The target is Janus/ocnus family ocnus, from Diptera.

Target sequence: MVDAKLDALETVNIDEGRFKYILIKVYGKEQTDGTEPSKLIVRGFTRSGFHSDIYDEVTELLQPLGLDSECLGGGKIEHRPDLKHIRIFSYSQGFGKADHYEARKLLLTKYPDYKIEVSDSDAY

Starting nanobody, numbered sequentially along the chain: QVQLQESGGGLVQAGGSLRLSCAASGRTLRLDTMGWFRQAPGKEREFVATIRRRGGGTYYTDSVKGRFTISRDNAKNTVYLQMNSLKPDDTAVYYCAASSGLRLDLTDGESRIYWGQGTQVTVSS

Modelled complex:
Amino acid sequence: MVDAKLDALETVNIDEGRFKYILIKVYGKEQTDGTEPSKLIVRGFTRSGFHSDIYDEVTELLQPLGLDSECLGGGKIEHRPDLKHIRIFSYSQGFGKADHYEARKLLLTKYPDYKIEVSDSDAY
Amino acid sequence: QVQLQESGGGLVQAGGSLRLSCAASGRTLRLDTMGWFRQAPGKEREFVATIRRRGGGTYYTDSVKGRFTISRDNAKNTVYLQMNSLKPDDTAVYYCAASSGLRLDLTDGESRIYWGQGTQVTVSS
Repeated sequence: MVDAKLDALETVNIDEGRFKYILIKVYGKEQTDGTEPSKLIVRGFTRSGFHSDIYDEVTELLQPLGLDSECLGGGKIEHRPDLKHIRIFSYSQGFGKADHYEARKLLLTKYPDYKIEVSDSDAY
Repeated sequence: QVQLQESGGGLVQAGGSLRLSCAASGRTLRLDTMGWFRQAPGKEREFVATIRRRGGGTYYTDSVKGRFTISRDNAKNTVYLQMNSLKPDDTAVYYCAASSGLRLDLTDGESRIYWGQGTQVTVSS
């Protein structure tokens, strides 16, 4: 077990509907062999007005766990569970554009039967 | 709910030095970018320097390179500006700024920017 707190962290936590999302790299405790374990997670909530609101909420949860983090960019998600469909698009000006294909890969771990579409446009 | 408090301003002769400090308090956030802006009378506020939390990357406006050094203490959520070889043109109110985002120049749709109240720096000839 590399890092129990890191391993227990949800890979994907998103709302239903249309909202801003971010891709976050979370770092665990450095191991005895000198490696620093890490995990990518996806977060997005309809309540968040800014991409930074998402990050602030997540980092407040990570702080008591002792887990460092880095936002790797953002975008938007349209999550239609009635259609088993997710669309990933757009970007964050403040954090940059996330790798939407990496986000899709992570989302498929929670929604393996969904159609997950990337709209690789630079439109906001 | 995040408050920034600057200190260390004052009156100094040209060629002198000052060290500004800015501490963040209130809601404890991971303020990934902190920095300094300044505003001279009758002029627009201008960027001075920024520093990142992770990796410690710094960026300076051209007019202060080699004279000013930005640093931070992440445990205290405090940013510093060491100002050496001060010139009368450095006279301004210096404002601390911080964000959990990567940019301090965006306010709509991306990142919240927190601002201090400012500290006066006056450089006499």

All structures and binding outcomes here are in silico predictions, not measurements.

Problem: What does D32Q, in the nanobody's CDR1 loop, do to the starting design?

Solution: It is expected to help. D32 only grazes target Y55, whereas Q32 rests against target Y55 and C71 and hydrogen-bonds to the C71 backbone. A longer, neutral amide probably suits this acidic surface, and it can donate a hydrogen bond where aspartate cannot. Nearby, binder R30 trades its bonds to target L67 and D68 for contact with D56. The D32Q design becomes the baseline, the best so far, on which further trials build.

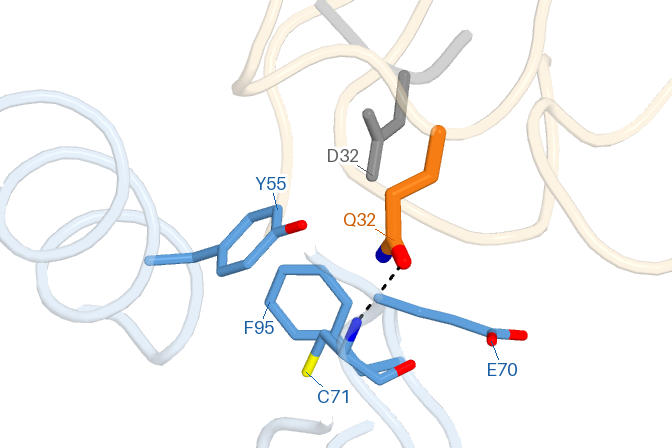
D32Q beside target Y55, E70, C71 and F95, with the old side chain gray, the new one orange and target residues blue. Only one of the repeated predictions is pictured each time, with dashes for its possible hydrogen bonds; the discussion ignores those that don't recur across predictions.

Problem: How does L29I/D108Y, spanning CDR1 and CDR3, compare with the baseline?

Solution: It underperforms badly in silico. In the baseline, L29 lies against target T59 and Q63, and D108 against target Q93. The variant cannot be placed reliably on the target, so its contacts offer no explanation, and neither substitution can be blamed alone.

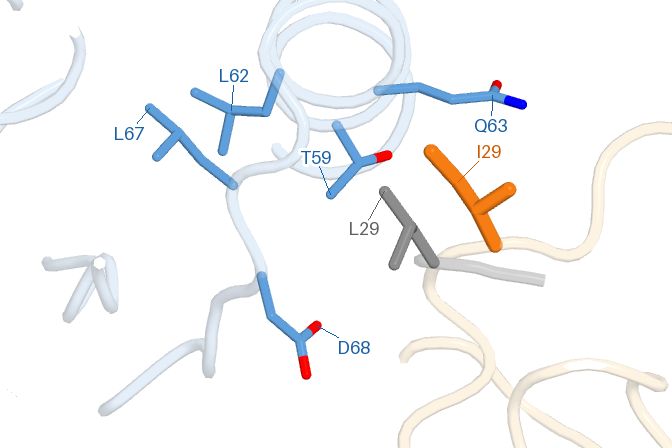
L29I with target T59, L62, Q63, L67 and D68.

Problem: What about changing neighbors in CDR1, with L29I/R30S?

Solution: The pair is computed to be strongly unfavorable. Baseline R30 forms salt bridges with D56 and E60, on the target helix that binder L29 also touches. Serine cannot supply that charge, but with no dependable structure for the variant complex, the cause remains open.

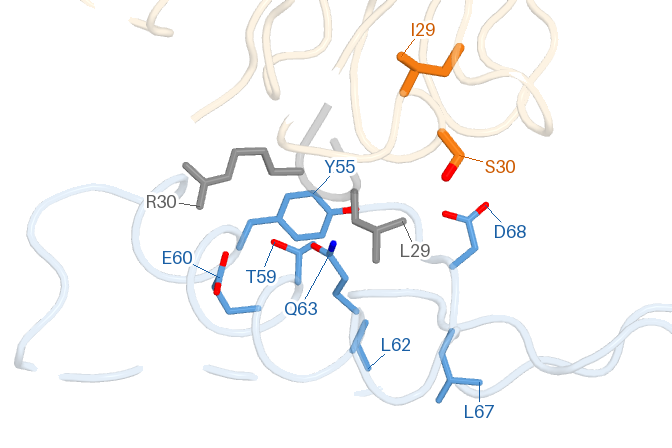
L29I/R30S laid onto the earlier design's pose, near target Y55, T59, E60 and Q63.

Problem: What happens with R53S in CDR2?

Solution: This substitution is expected to hurt considerably. R53 forms a salt bridge with target D68, which a short, neutral serine cannot replace. Losing that pairing is a plausible cause, although the variant's position on the target is uncertain.

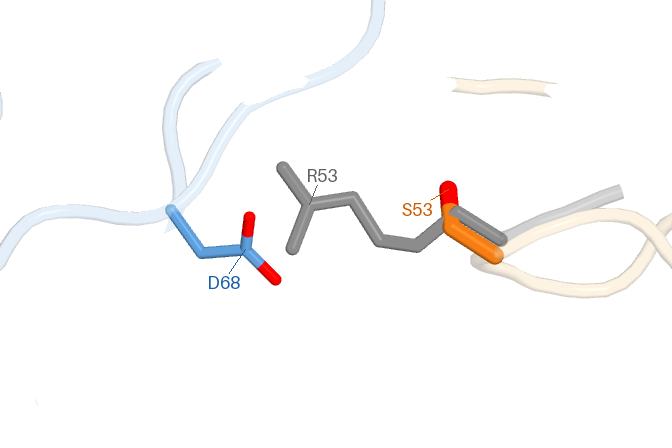
R53S with target D68.

Problem: How does R54K, also in CDR2, fare?

Solution: It underperforms the baseline by a wide margin in silico. R54 lies along target Y27 and E70 and forms salt bridges with E36 and D68. No trustworthy arrangement emerges for the variant. Since lysine keeps the charge, arginine's reach and its flat guanidinium group, able to engage several partners, may be what matters.

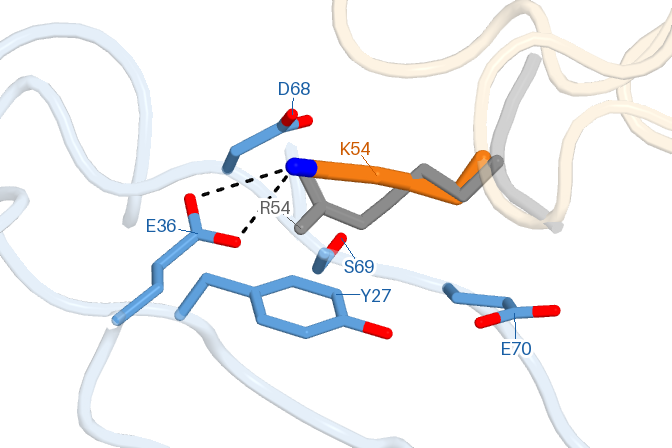
R54K with target Y27, E36, D68 and E70.

Problem: What is the effect of G109Y in CDR3?

Solution: It is computed to be favorable. G109 brushes target F50, and Y109 makes only light contact with target F50 and Q93, which hardly explains the gain. The effect may be indirect: binder E110 gains a hydrogen bond to target S92 and contact with Q93, while losing a bond to the H51 backbone. G109Y joins D32Q in the baseline.

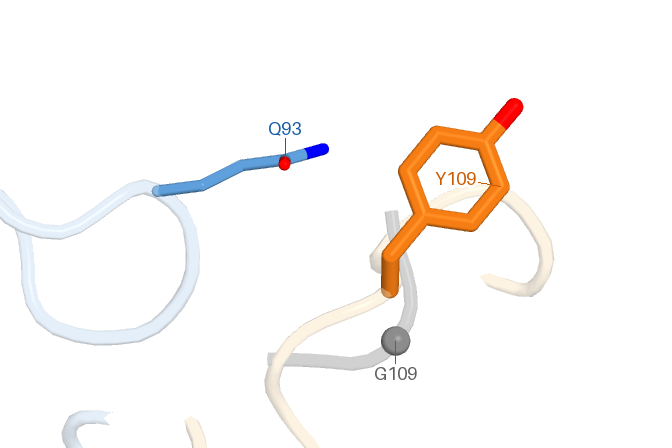
G109Y with target Q93.

Problem: What does E110T do at the next CDR3 position?

Solution: It is expected to hurt. E110 forms a salt bridge with target K20, touches F50 and Q93, and hydrogen-bonds to H51, S92 and the Q93 backbone. T110 retains only the F50 contact and a bond from its own backbone to target S52. The shorter, uncharged side chain apparently gives up this polar network without replacing it.

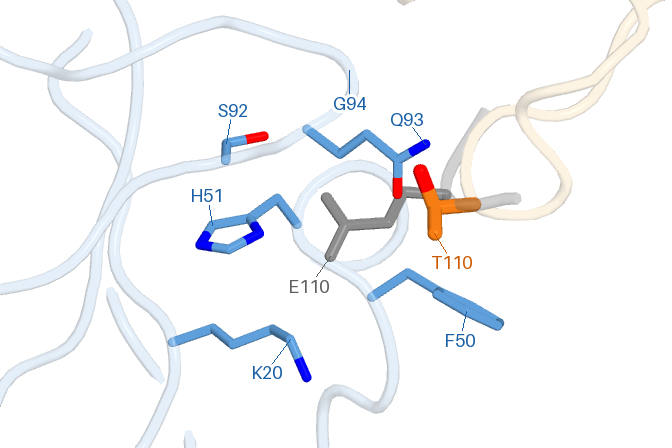
E110T with target K20, F50, H51, S92 and Q93.

Problem: How does the baseline respond to L29P/Y109F, in CDR1 and CDR3?

Solution: The computed effect is very unfavorable. Baseline L29 meets target T59 and Q63, and Y109 skims target F50 and Q93, but the variant's contacts cannot be assigned with confidence. Proline restricts the backbone and phenylalanine removes a hydroxyl; this trial cannot separate their effects.

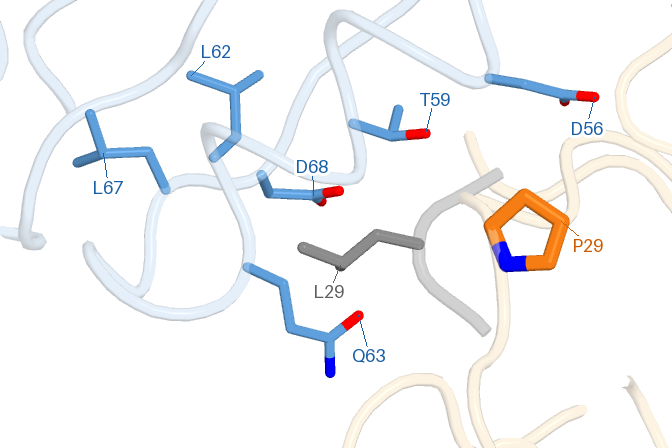
L29P laid onto the earlier design's pose, near target D56, T59, L62 and Q63.

Problem: What follows from G26S in CDR1?

Solution: The variant underperforms severely in silico. G26 has no persistent contact with the target, and the variant has no reliable placement, so contacts do not explain the result. Glycine may allow a loop shape that other residues adopt less easily.

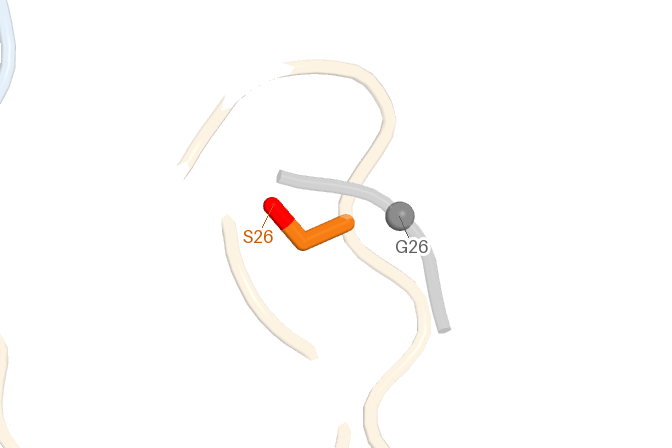
G26S, with no target residue close enough to be drawn.

Problem: How does R30S/S111G, in CDR1 and CDR3, turn out?

Solution: It is computed to be unfavorable. R30's salt bridges to target D56 and E60 disappear, although S30 settles against target Y55, D56 and T59 and hydrogen-bonds to D56, and binder R27 picks up a bridge to D56. Binder position 111 makes only faint contact as either serine or glycine. The rearrangement may compensate incompletely, or glycine may loosen CDR3; the two effects cannot be told apart.

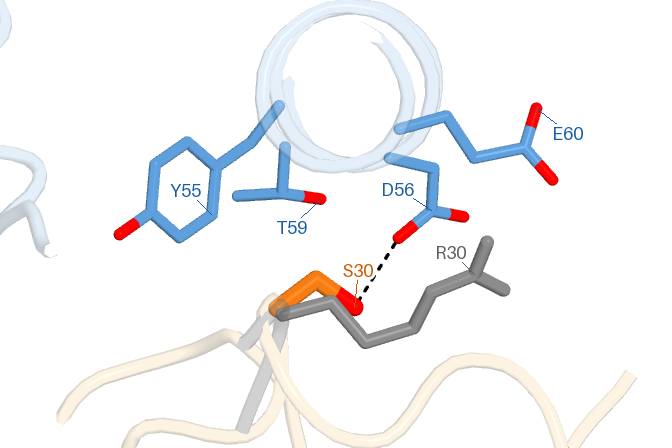
R30S with target Y55, D56, T59 and E60.

Problem: Where does R27G/D108F, in CDR1 and CDR3, leave the design?

Solution: Together they are expected to hurt greatly. R27 forms a salt bridge with target E60, and D108 sits against target Q93. Glycine removes the bridging side chain, while phenylalanine puts a bulky ring at a polar contact. Either could matter, and the predicted complex is too uncertain to decide.

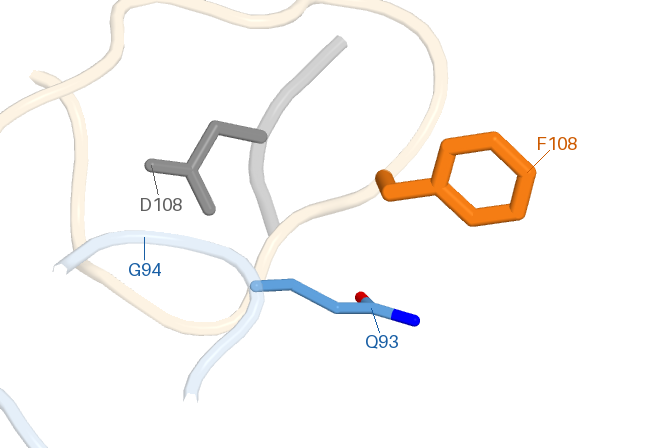
D108F with target Q93 and G94.

Problem: What comes of R30S/S100R, which removes an arginine from CDR1 and adds one to CDR3?

Solution: The result is about level in silico, and the baseline stays. S30 again lacks arginine's salt bridges, and binder R27 again reaches target D56. R100 keeps S100's contact with target F95 and adds contact with S52 and a salt bridge to D56, while binder E110 loses its bond to target S92. Gains and losses may cancel, suggesting that either loop can supply a positive partner for target D56.

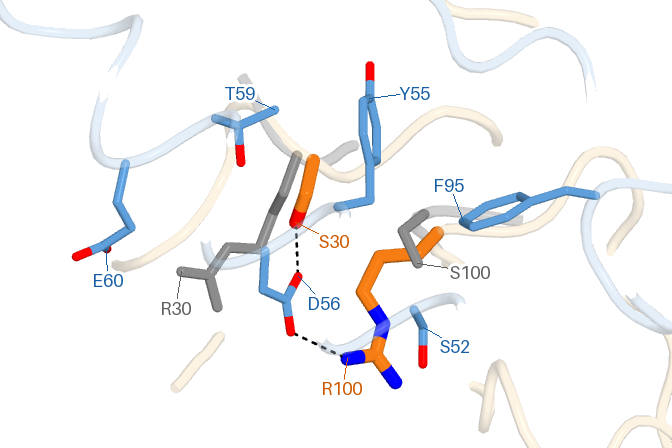
R30S/S100R with target S52, Y55, D56, T59, E60 and F95.

Problem: What about the adjacent CDR3 substitutions E110T/S111M?

Solution: The pair outperforms the baseline in silico. T110 gives up the same polar network as before, but where S111 only brushes target S52 and G94, M111 nestles against S52, G94 and F95. Binder D108 also gains a hydrogen bond to target Q93. Because E110T alone is unfavorable on the same baseline, the gain points to methionine, whose flexible, nonpolar chain probably fills space beside the F95 ring. Both substitutions enter the baseline.

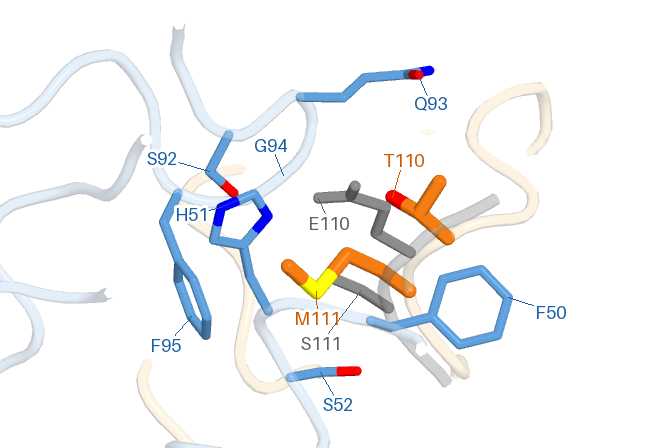
E110T/S111M with target F50, S52, Q93, G94 and F95.

Problem: How does G26H/D108N, in CDR1 and CDR3, compare?

Solution: It is computed to be highly unfavorable. D108 hydrogen-bonds to target Q93, whereas N108 merely skims target G94. G26 grazes target Q63, and H26 has no lasting contact. The nanobody also shifts: its R27 loses the salt bridge to target E60, and its R30 gains one to target D68. The G26S trial makes the loss of glycine a suspect, but either substitution could contribute.

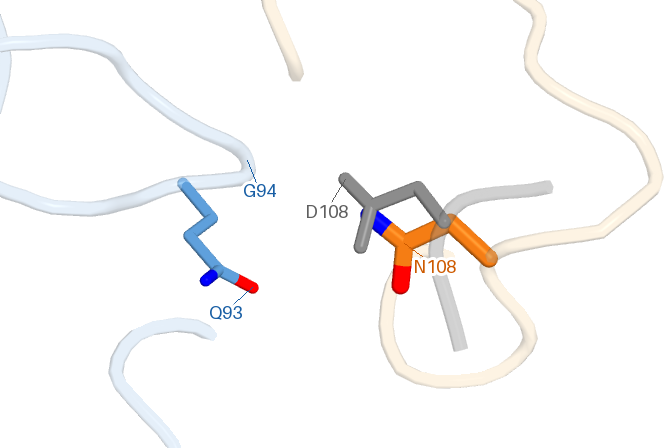
D108N with target Q93 and G94.

Problem: What does M111A do in CDR3?

Solution: Alanine here is expected to hurt substantially. M111 lies against target S52, G94 and F95, while A111 holds no consistent contact. Binder D108 also loses its hydrogen bond to target Q93, and binder Y109 its contact with target F50. A methyl group seems too short to fill the space or steady the surrounding loop.

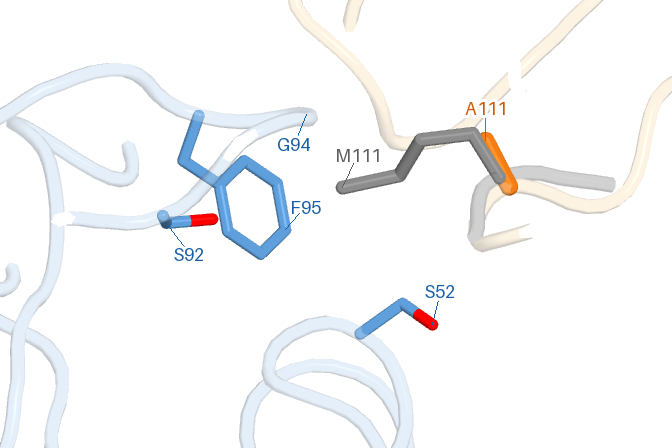
M111A with target S52, S92, G94 and F95.

Problem: How does L29A in CDR1 fare?

Solution: Its computed effect is roughly neutral, so the baseline keeps leucine. L29 now rests on target Q63; A29 touches both T59 and Q63 and hydrogen-bonds to Q63 through its own backbone. The smaller residue may let the loop approach the helix closely enough to make up for the lost bulk.

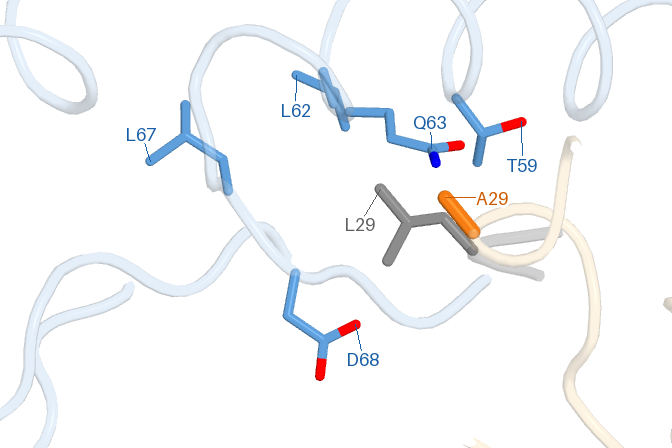
L29A with target T59, L62, Q63, L67 and D68.

Problem: What is the effect of R27K/L29I in CDR1?

Solution: In silico, it underperforms the baseline. K27 preserves R27's salt bridge with target E60, and I29 keeps the contact with target Q63 while adding T59, so the contacts do not explain the drop. Every variant containing L29I fares worse, hinting that branching near the backbone suits this loop poorly, but that substitution is never tested alone.

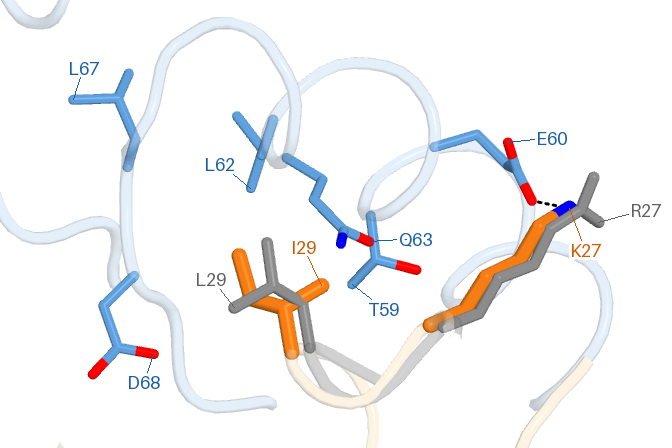
R27K/L29I with target T59, E60, L62 and Q63.

Problem: Which design is best overall?

Solution: The nanobody carrying D32Q/G109Y/E110T/S111M, which far outperforms the starting design in silico and has a confidently predicted interface.

Final sequence: QVQLQESGGGLVQAGGSLRLSCAASGRTLRLQTMGWFRQAPGKEREFVATIRRRGGGTYYTDSVKGRFTISRDNAKNTVYLQMNSLKPDDTAVYYCAASSGLRLDLTDYTMRIYWGQGTQVTVSS

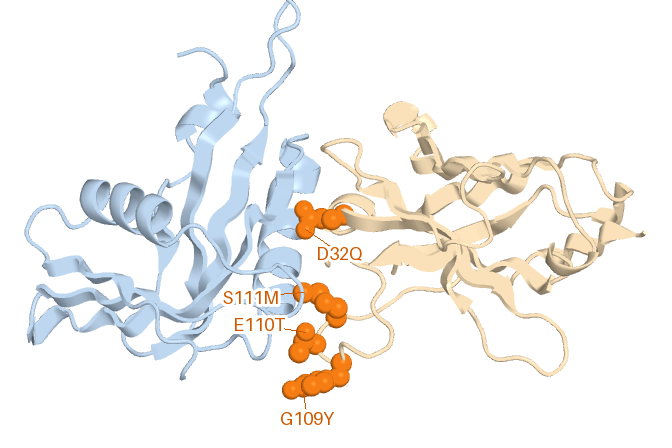
The whole final complex, with the target pale blue, the binder pale orange and the side chains of D32Q/G109Y/E110T/S111M as orange spheres.

Problem: What does this target want from a binder?

Solution: The predictions favor arginines facing its acidic surface: binder R53 and R54 at target D68 and E36, and binder R27 and R30 at the helix bearing D56 and E60. R30 can give way to serine at little computed cost when binder position 100 supplies an arginine. At binder position 32, they favor a neutral hydrogen-bond donor long enough to reach the target C71 backbone.

In CDR3, they favor a long, nonpolar side chain at 111, which joins binder L102 against target F95, and tyrosine at 109 beside target F50. Threonine at 110 is accepted alongside M111, with no evidence that it helps in itself. Binder position 29 takes leucine or alanine.

The predictions argue against serine at binder position 53, even lysine at 54, alanine at 111, and replacing G26. Isoleucine or proline at 29 and replacements of R27 or D108 also look unfavorable, though that evidence comes only from paired substitutions.